# Side-chain swaps in a minibinder against YceD

The target is large ribosomal RNA subunit accumulation protein YceD, from Chromatiaceae.

Target sequence: MVKSLPDRILPWQLARSGRTLQGQVPLAQMPQLGQEILNRQSVAEVELAFDCDEGGCCFAQGRIRADLQLVCQRCLQPVEIELDTQTKLGLMVAESEIHRWPDEYEPWIVEPEETASLWSLVEEELLLALPIVARHPLGECPQGEVPQWVVDQDKKEEQGTSQQGSSPFAVLKNFKIKDKRDP

Starting binder sequence: MRFLRRLMRDGRNAEFLALFFNQYRILMDRLFRLREYVANGGGGDKKARRDVFRLSRKLDKKAREWYREFVQ

All structures and binding outcomes here are a model's predictions, computed rather than measured.

## 1. Binder position 59

The first candidate has phenylalanine in place of Leu59, on helix 3, and is predicted to bind more weakly than the starting design. The leucine has no stable contact with the target, and the larger ring only grazes target Leu128. Binder Lys62 loses its packing against that same leucine, while binder Gln23 gains a hydrogen bond to the backbone of target Ile132. The added bulk may disturb an existing fit while offering little in return. The starting design remains the baseline.

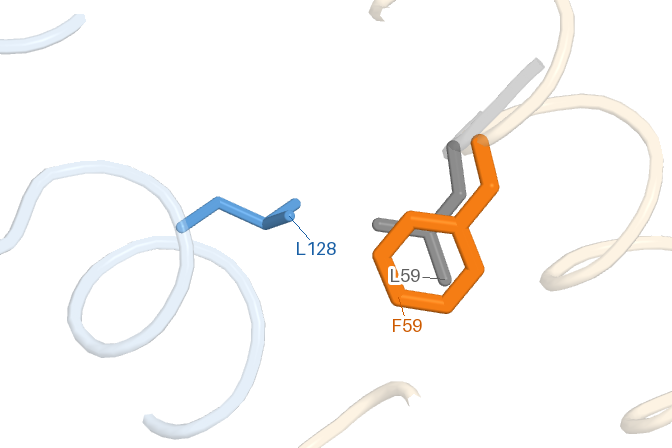
Phenylalanine (new, orange) in place of Leu59 (old, gray) near target Leu128 (blue), with the old binder laid onto the new pose. In every panel, a dashed line is a polar contact in that particular model; a bond that most other predictions lack is treated as absent in the text.

## 2. Binder position 25

With tyrosine in place of Arg25, on helix 2, the binder is far less likely to bind, by the model. The arginine forms a salt bridge with target Glu36, which a neutral ring cannot reproduce. Losing that charge pair is a plausible cause, but the model cannot place this candidate reliably, so the tyrosine's contacts are unknown. The swap is dropped.

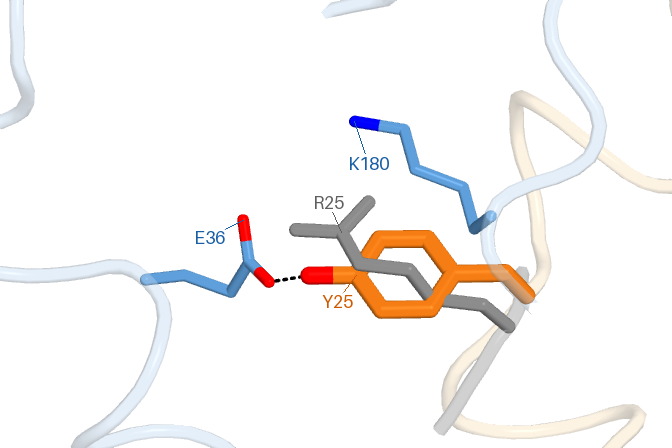
Tyrosine in place of Arg25, shown with target Glu36 and Lys180.

## 3. Binder position 23

Arginine in place of Gln23, on helix 2, makes predicted binding much stronger. The glutamine hydrogen-bonds to the backbone of target Leu130 and rests against Ile132. The arginine lies along target Leu130, Pro131 and Ile132, hydrogen-bonds to the Pro131 backbone and forms a salt bridge with Glu36. It seems to suit this site because its long hydrocarbon stem can cover a nonpolar loop while its charged tip reaches an acid.

Binder Leu19 also gains packing against target Ile132 and Val133, and binder Phe20 against Ile132. These gains apparently outweigh the loss of binder Ile26's contact with target Leu127 and binder Arg50's salt bridge with target Glu111. This candidate becomes the baseline.

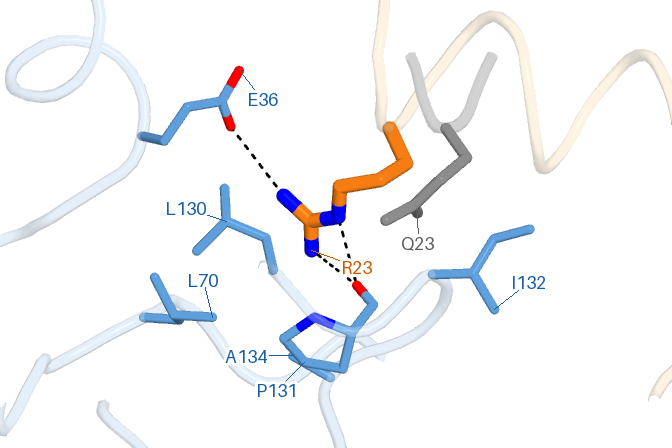
Arginine in place of Gln23, with target residues including Glu36, Leu130, Pro131 and Ile132.

## 4. Binder position 54

Glutamate in place of Arg54, on helix 3, is expected to help. The charge reversal gives up a salt bridge with target Glu124 for a hydrogen bond to the backbone of Ile109, in a target strand. A carboxylate can accept a hydrogen bond from a backbone NH, which an arginine side chain cannot, and it may also ease repulsion among the many basic residues of helix 3.

Elsewhere, binder Ile26 regains its contact with target Leu127. Binder Tyr24 loses a hydrogen bond to the backbone of target Leu128, and binder Lys47 loses a salt bridge with target Glu114. Glu54 joins Arg23 in the baseline.

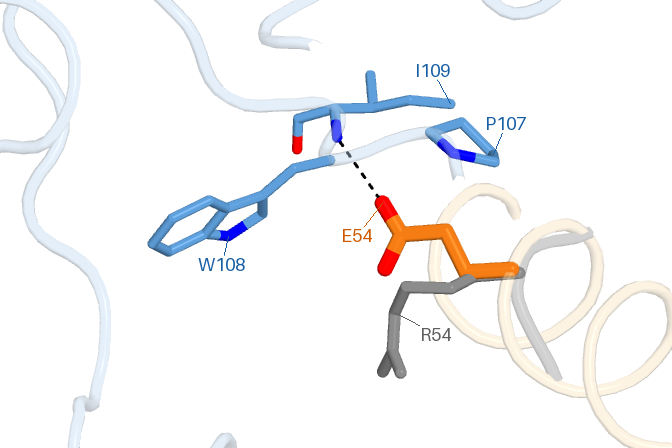
Glutamate in place of Arg54 beside target Pro107, Trp108 and Ile109, with the old binder overlaid on the new pose.

## 5. Binder position 61

Arginine in place of Lys61, on helix 3, leaves predicted binding about the same. The lysine already hydrogen-bonds to the backbone of target Asp103 and pairs with Glu106. The arginine keeps these interactions, adding a salt bridge with Asp103 and packing against Glu106. However, the pose shifts, and binder Arg30 loses its hydrogen bond to target Gln32. Either positive side chain may be enough for this acidic patch. The baseline keeps Lys61.

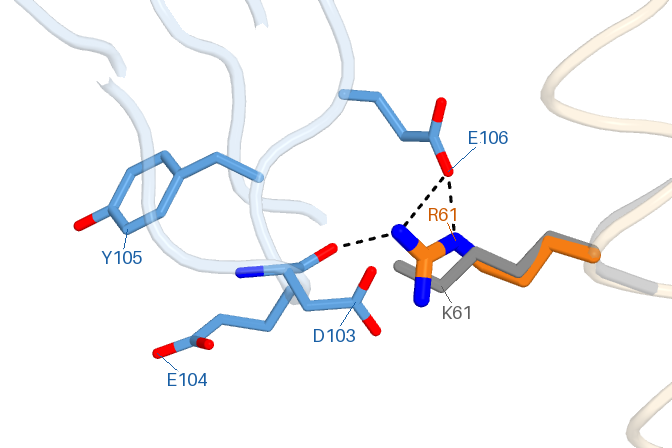
Arginine in place of Lys61 near target Asp103 through Glu106, with the old binder overlaid on the new pose.

## 6. Binder position 66

The candidate with arginine in place of Trp66, on helix 3, is predicted to bind more tightly. The tryptophan lies against target Pro131 and Ile132. The arginine keeps the Ile132 contact and hydrogen-bonds to the backbone of target Ala129 and Leu130, suggesting that a flexible, charged donor suits these carbonyls better than a broad ring.

The pose also shifts, bringing binder Met8 against target Lys176, binder Phe16 against target Ile132 and binder Phe21 against target Leu172. Some of the benefit may come from this new seating. Arg66 is carried forward with Arg23 and Glu54.

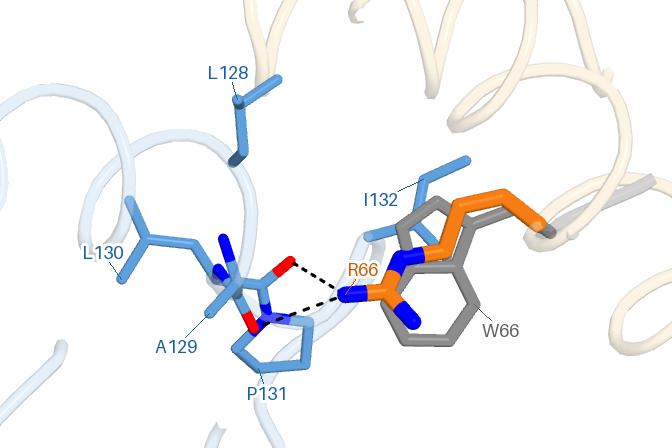
Arginine in place of Trp66 along target Leu128 through Ile132, with the old binder overlaid on the new pose.

## 7. Binder position 18

Isoleucine in place of Ala18, on helix 2, is expected neither to help nor to hurt. Neither residue holds a lasting contact with the target, so the extra nonpolar surface probably has nothing to cover. Binder Arg50 loses its hydrogen bond to the backbone of target Ile109, with no evident cost. Ala18 stays.

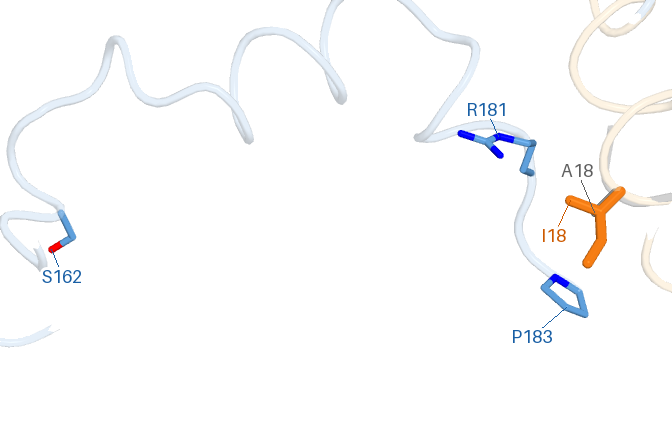
Isoleucine in place of Ala18, shown with target Ser162, Arg181 and Pro183.

## 8. Binder position 35

With isoleucine in place of Arg35, on helix 2, the candidate is about as likely to bind as the baseline, by the model. The arginine forms salt bridges with Asp179 and Asp182 in the target's C-terminal tail, whereas the isoleucine finds no stable partner. Binder Met8 also leaves target Lys176, and binder Glu36 loses its salt bridge with target Lys178. These contacts appear to contribute little, perhaps because a chain end tends to be mobile and exposed to water. The swap is not kept.

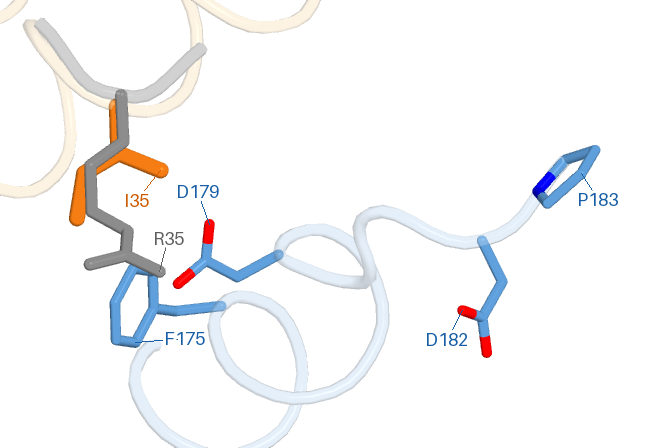
Isoleucine in place of Arg35, with target Phe175, Asp179, Asp182 and Pro183.

## 9. Binder position 17

Valine in place of Leu17, on helix 2, makes no clear difference to predicted binding. The leucine has no persistent target contact, and the smaller valine merely brushes target Leu172, so the position looks peripheral. The contacts of binder Met8 with target Lys176 and binder Glu36 with target Lys178 again disappear without apparent penalty. The baseline retains Leu17.

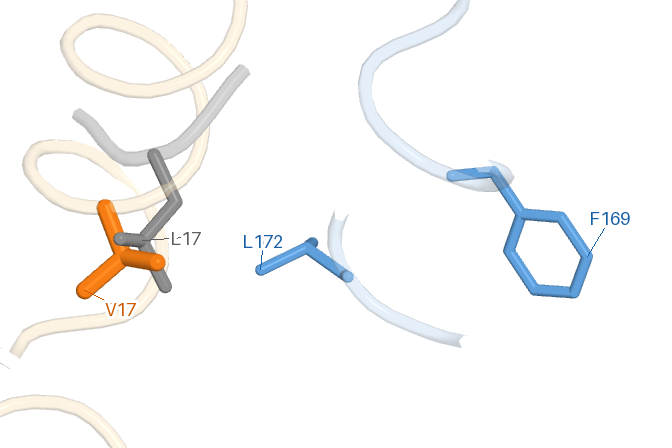
Valine in place of Leu17, shown with target Phe169 and Leu172.

## 10. Binder position 5

A candidate carrying valine in place of Arg5, on helix 1, is predicted to bind about as tightly as the baseline. The arginine rests against target Asp182, while the short valine makes no consistent contact. Binder Arg35 also loses its salt bridge with target Asp179, a further sign that the target's tail matters little. Arg5 stays.

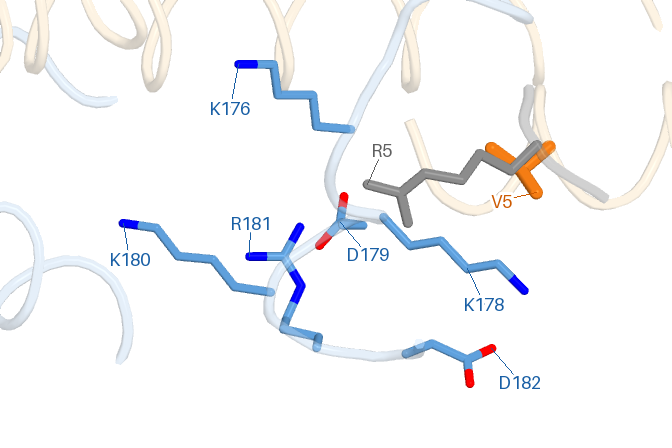
Valine in place of Arg5, with target residues including Lys176, Asp179 and Asp182.

## 11. Binder position 66

Tyrosine in place of Arg66 is expected to hurt. Like the arginine, it hydrogen-bonds to the backbone of target Leu130 and lies against Ile132. It trades the backbone bond at target Ala129 for one at Ile132 and adds packing against Pro131, while binder Lys61 stops packing against target Glu106.

The contacts alone do not explain the decline. Since both tryptophan and tyrosine fare worse than arginine, the useful feature may be positive charge, flexibility or the reach to target Ala129. Arg66 remains in the baseline.

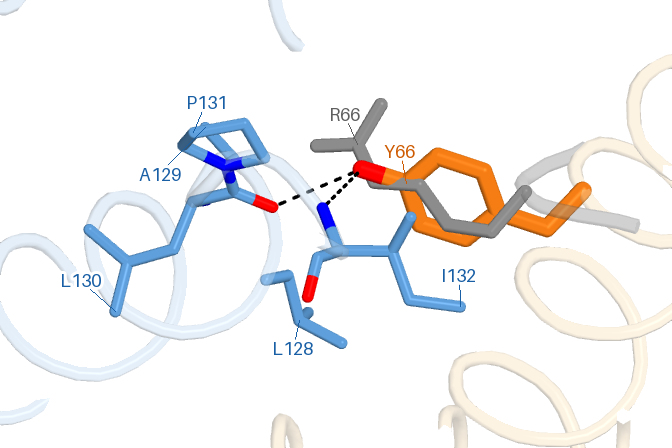
Tyrosine in place of Arg66 along target Leu128 through Ile132.

## 12. Binder position 61

Arginine in place of Lys61, now on the baseline containing Arg66, again leaves predicted binding essentially unchanged. It preserves the lysine's contacts with target Asp103 and Glu106, and adds a salt bridge with Asp103 and packing against Glu104. Binder Arg50 loses its hydrogen bond to the backbone of target Ile109. In both backgrounds, lysine seems to supply what this patch needs, and it stays.

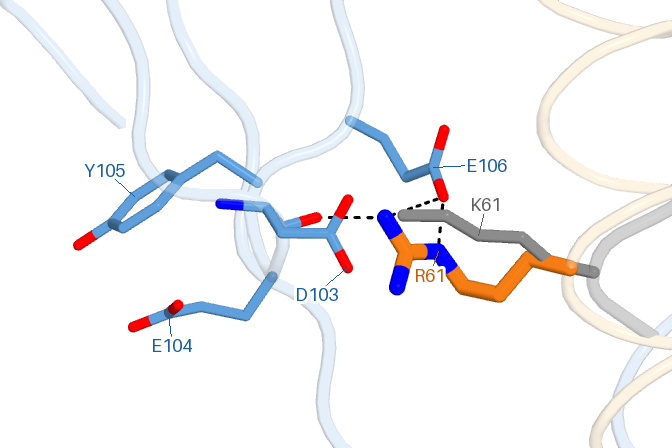
Arginine in place of Lys61, with target Asp103, Glu104, Tyr105 and Glu106.

## 13. Binder position 56

Arginine in place of Ser56, on helix 3, is expected to be roughly neutral. The serine only skims target Asp182, and the much longer arginine only skims Pro183, forming no salt bridge. Binder Tyr24 gains packing against target Ile132 as binder Leu19 loses it, and binder Phe32 leaves target Phe175. Without a partner, the new charge presumably has little to offer. The swap is set aside.

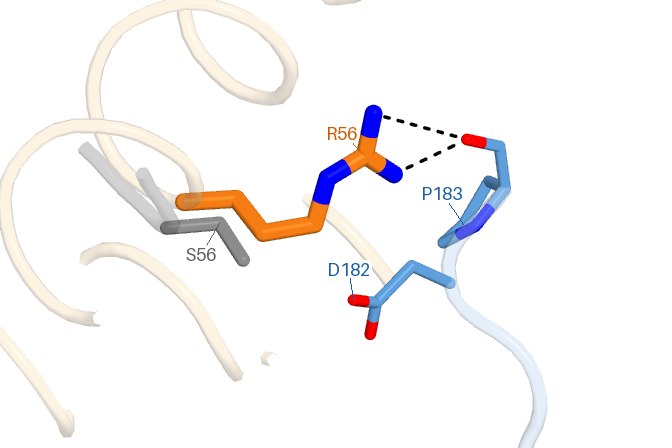
Arginine in place of Ser56 near target Asp182 and Pro183.

## 14. Binder position 35

With alanine in place of Arg35, predicted binding holds about level. The salt bridges with target Asp179 and Asp182 vanish, and the methyl group settles against target Phe175, which binder Phe32 no longer packs against. Binder Arg5 gains a hydrogen bond to the Phe175 backbone, while binder Met8 and Glu36 lose their respective contacts with target Lys176 and Lys178. Together with the isoleucine result, this suggests that position 35 needs no charge. The baseline is unchanged.

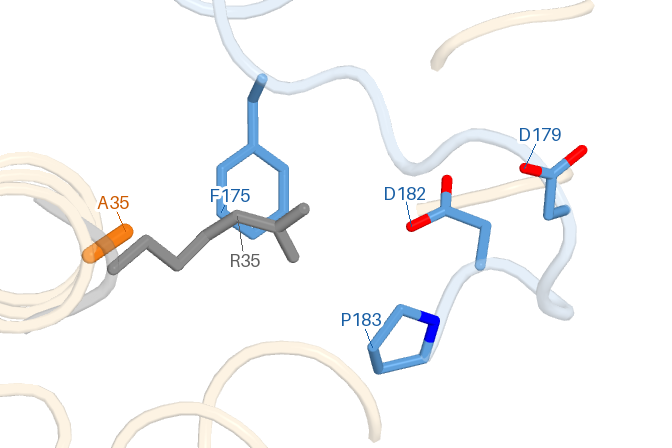
Alanine in place of Arg35, with target Phe175, Asp179, Asp182 and Pro183.

## 15. Binder position 49

Histidine in place of Arg49, on helix 3, gives a candidate about equally likely to bind, by the model. Both side chains make only glancing contact with target Glu95, so little seems to depend on the arginine's charge. The losses all lie near the target's C terminus, where binder Phe32 no longer packs against Phe175, and binder Arg35 and Glu36 give up salt bridges with Asp179 and Lys178, respectively. Arg49 stays.

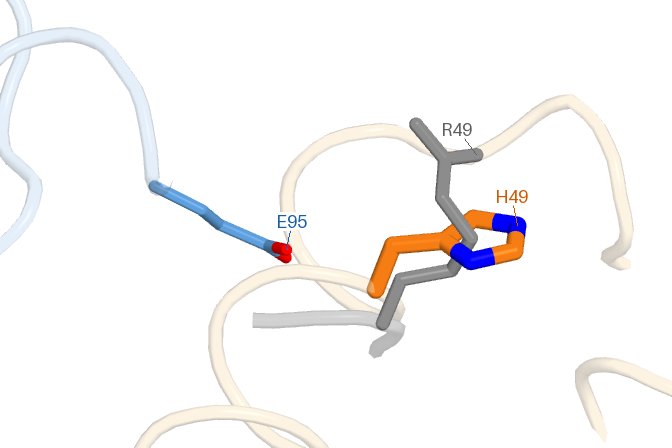
Histidine in place of Arg49 beside target Glu95.

## The best design

The best design is candidate 6, with arginine in place of Gln23, glutamate in place of Arg54 and arginine in place of Trp66. It is predicted to bind far more tightly than the starting design, and its interface is modelled with confidence.

Final binder sequence: MRFLRRLMRDGRNAEFLALFFNRYRILMDRLFRLREYVANGGGGDKKARRDVFELSRKLDKKARERYREFVQ

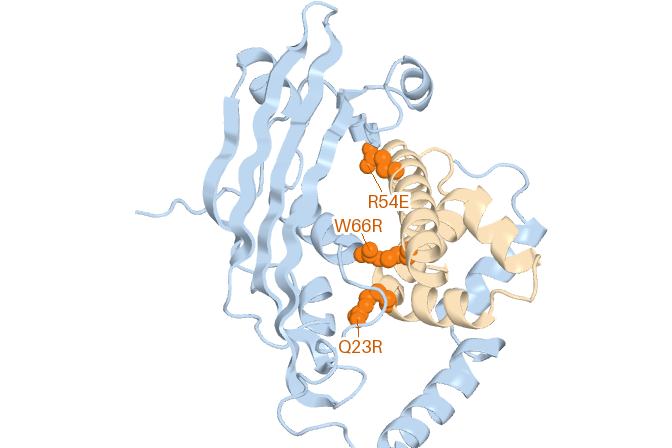
The whole final complex, with the target in pale blue, the binder in pale orange and the side chains that differ from the start as orange spheres.

## What this target wants from a binder

The predictions favor a binder that covers the target's nonpolar stretch from Leu127 to Val133, hydrogen-bonds to its backbone and meets the surrounding acids with positive charges. On binder helix 2, that means arginine at position 23, where the largest predicted gain arises, and at position 25, both paired with target Glu36. Binder Phe16, Leu19, Tyr24 and Leu27 provide the nonpolar cover, although no swap tests them.

On binder helix 3, the predictions favor arginine at 66, donating hydrogen bonds to the target's backbone, and glutamate at 54, accepting one from target Ile109. Lysine and arginine serve about equally at 61. Also untested, binder Phe53 lies against target Ile98, Pro107 and Ile109, while binder Arg30, Arg50, Arg57 and Lys58 pair with target glutamates.

The swaps to avoid, by the model, put aromatic rings at binder positions 25, 59 or 66. Those tried at binder positions 5, 17, 18, 35, 49 and 56 make little predicted difference, and salt bridges to the target's C-terminal tail appear dispensable.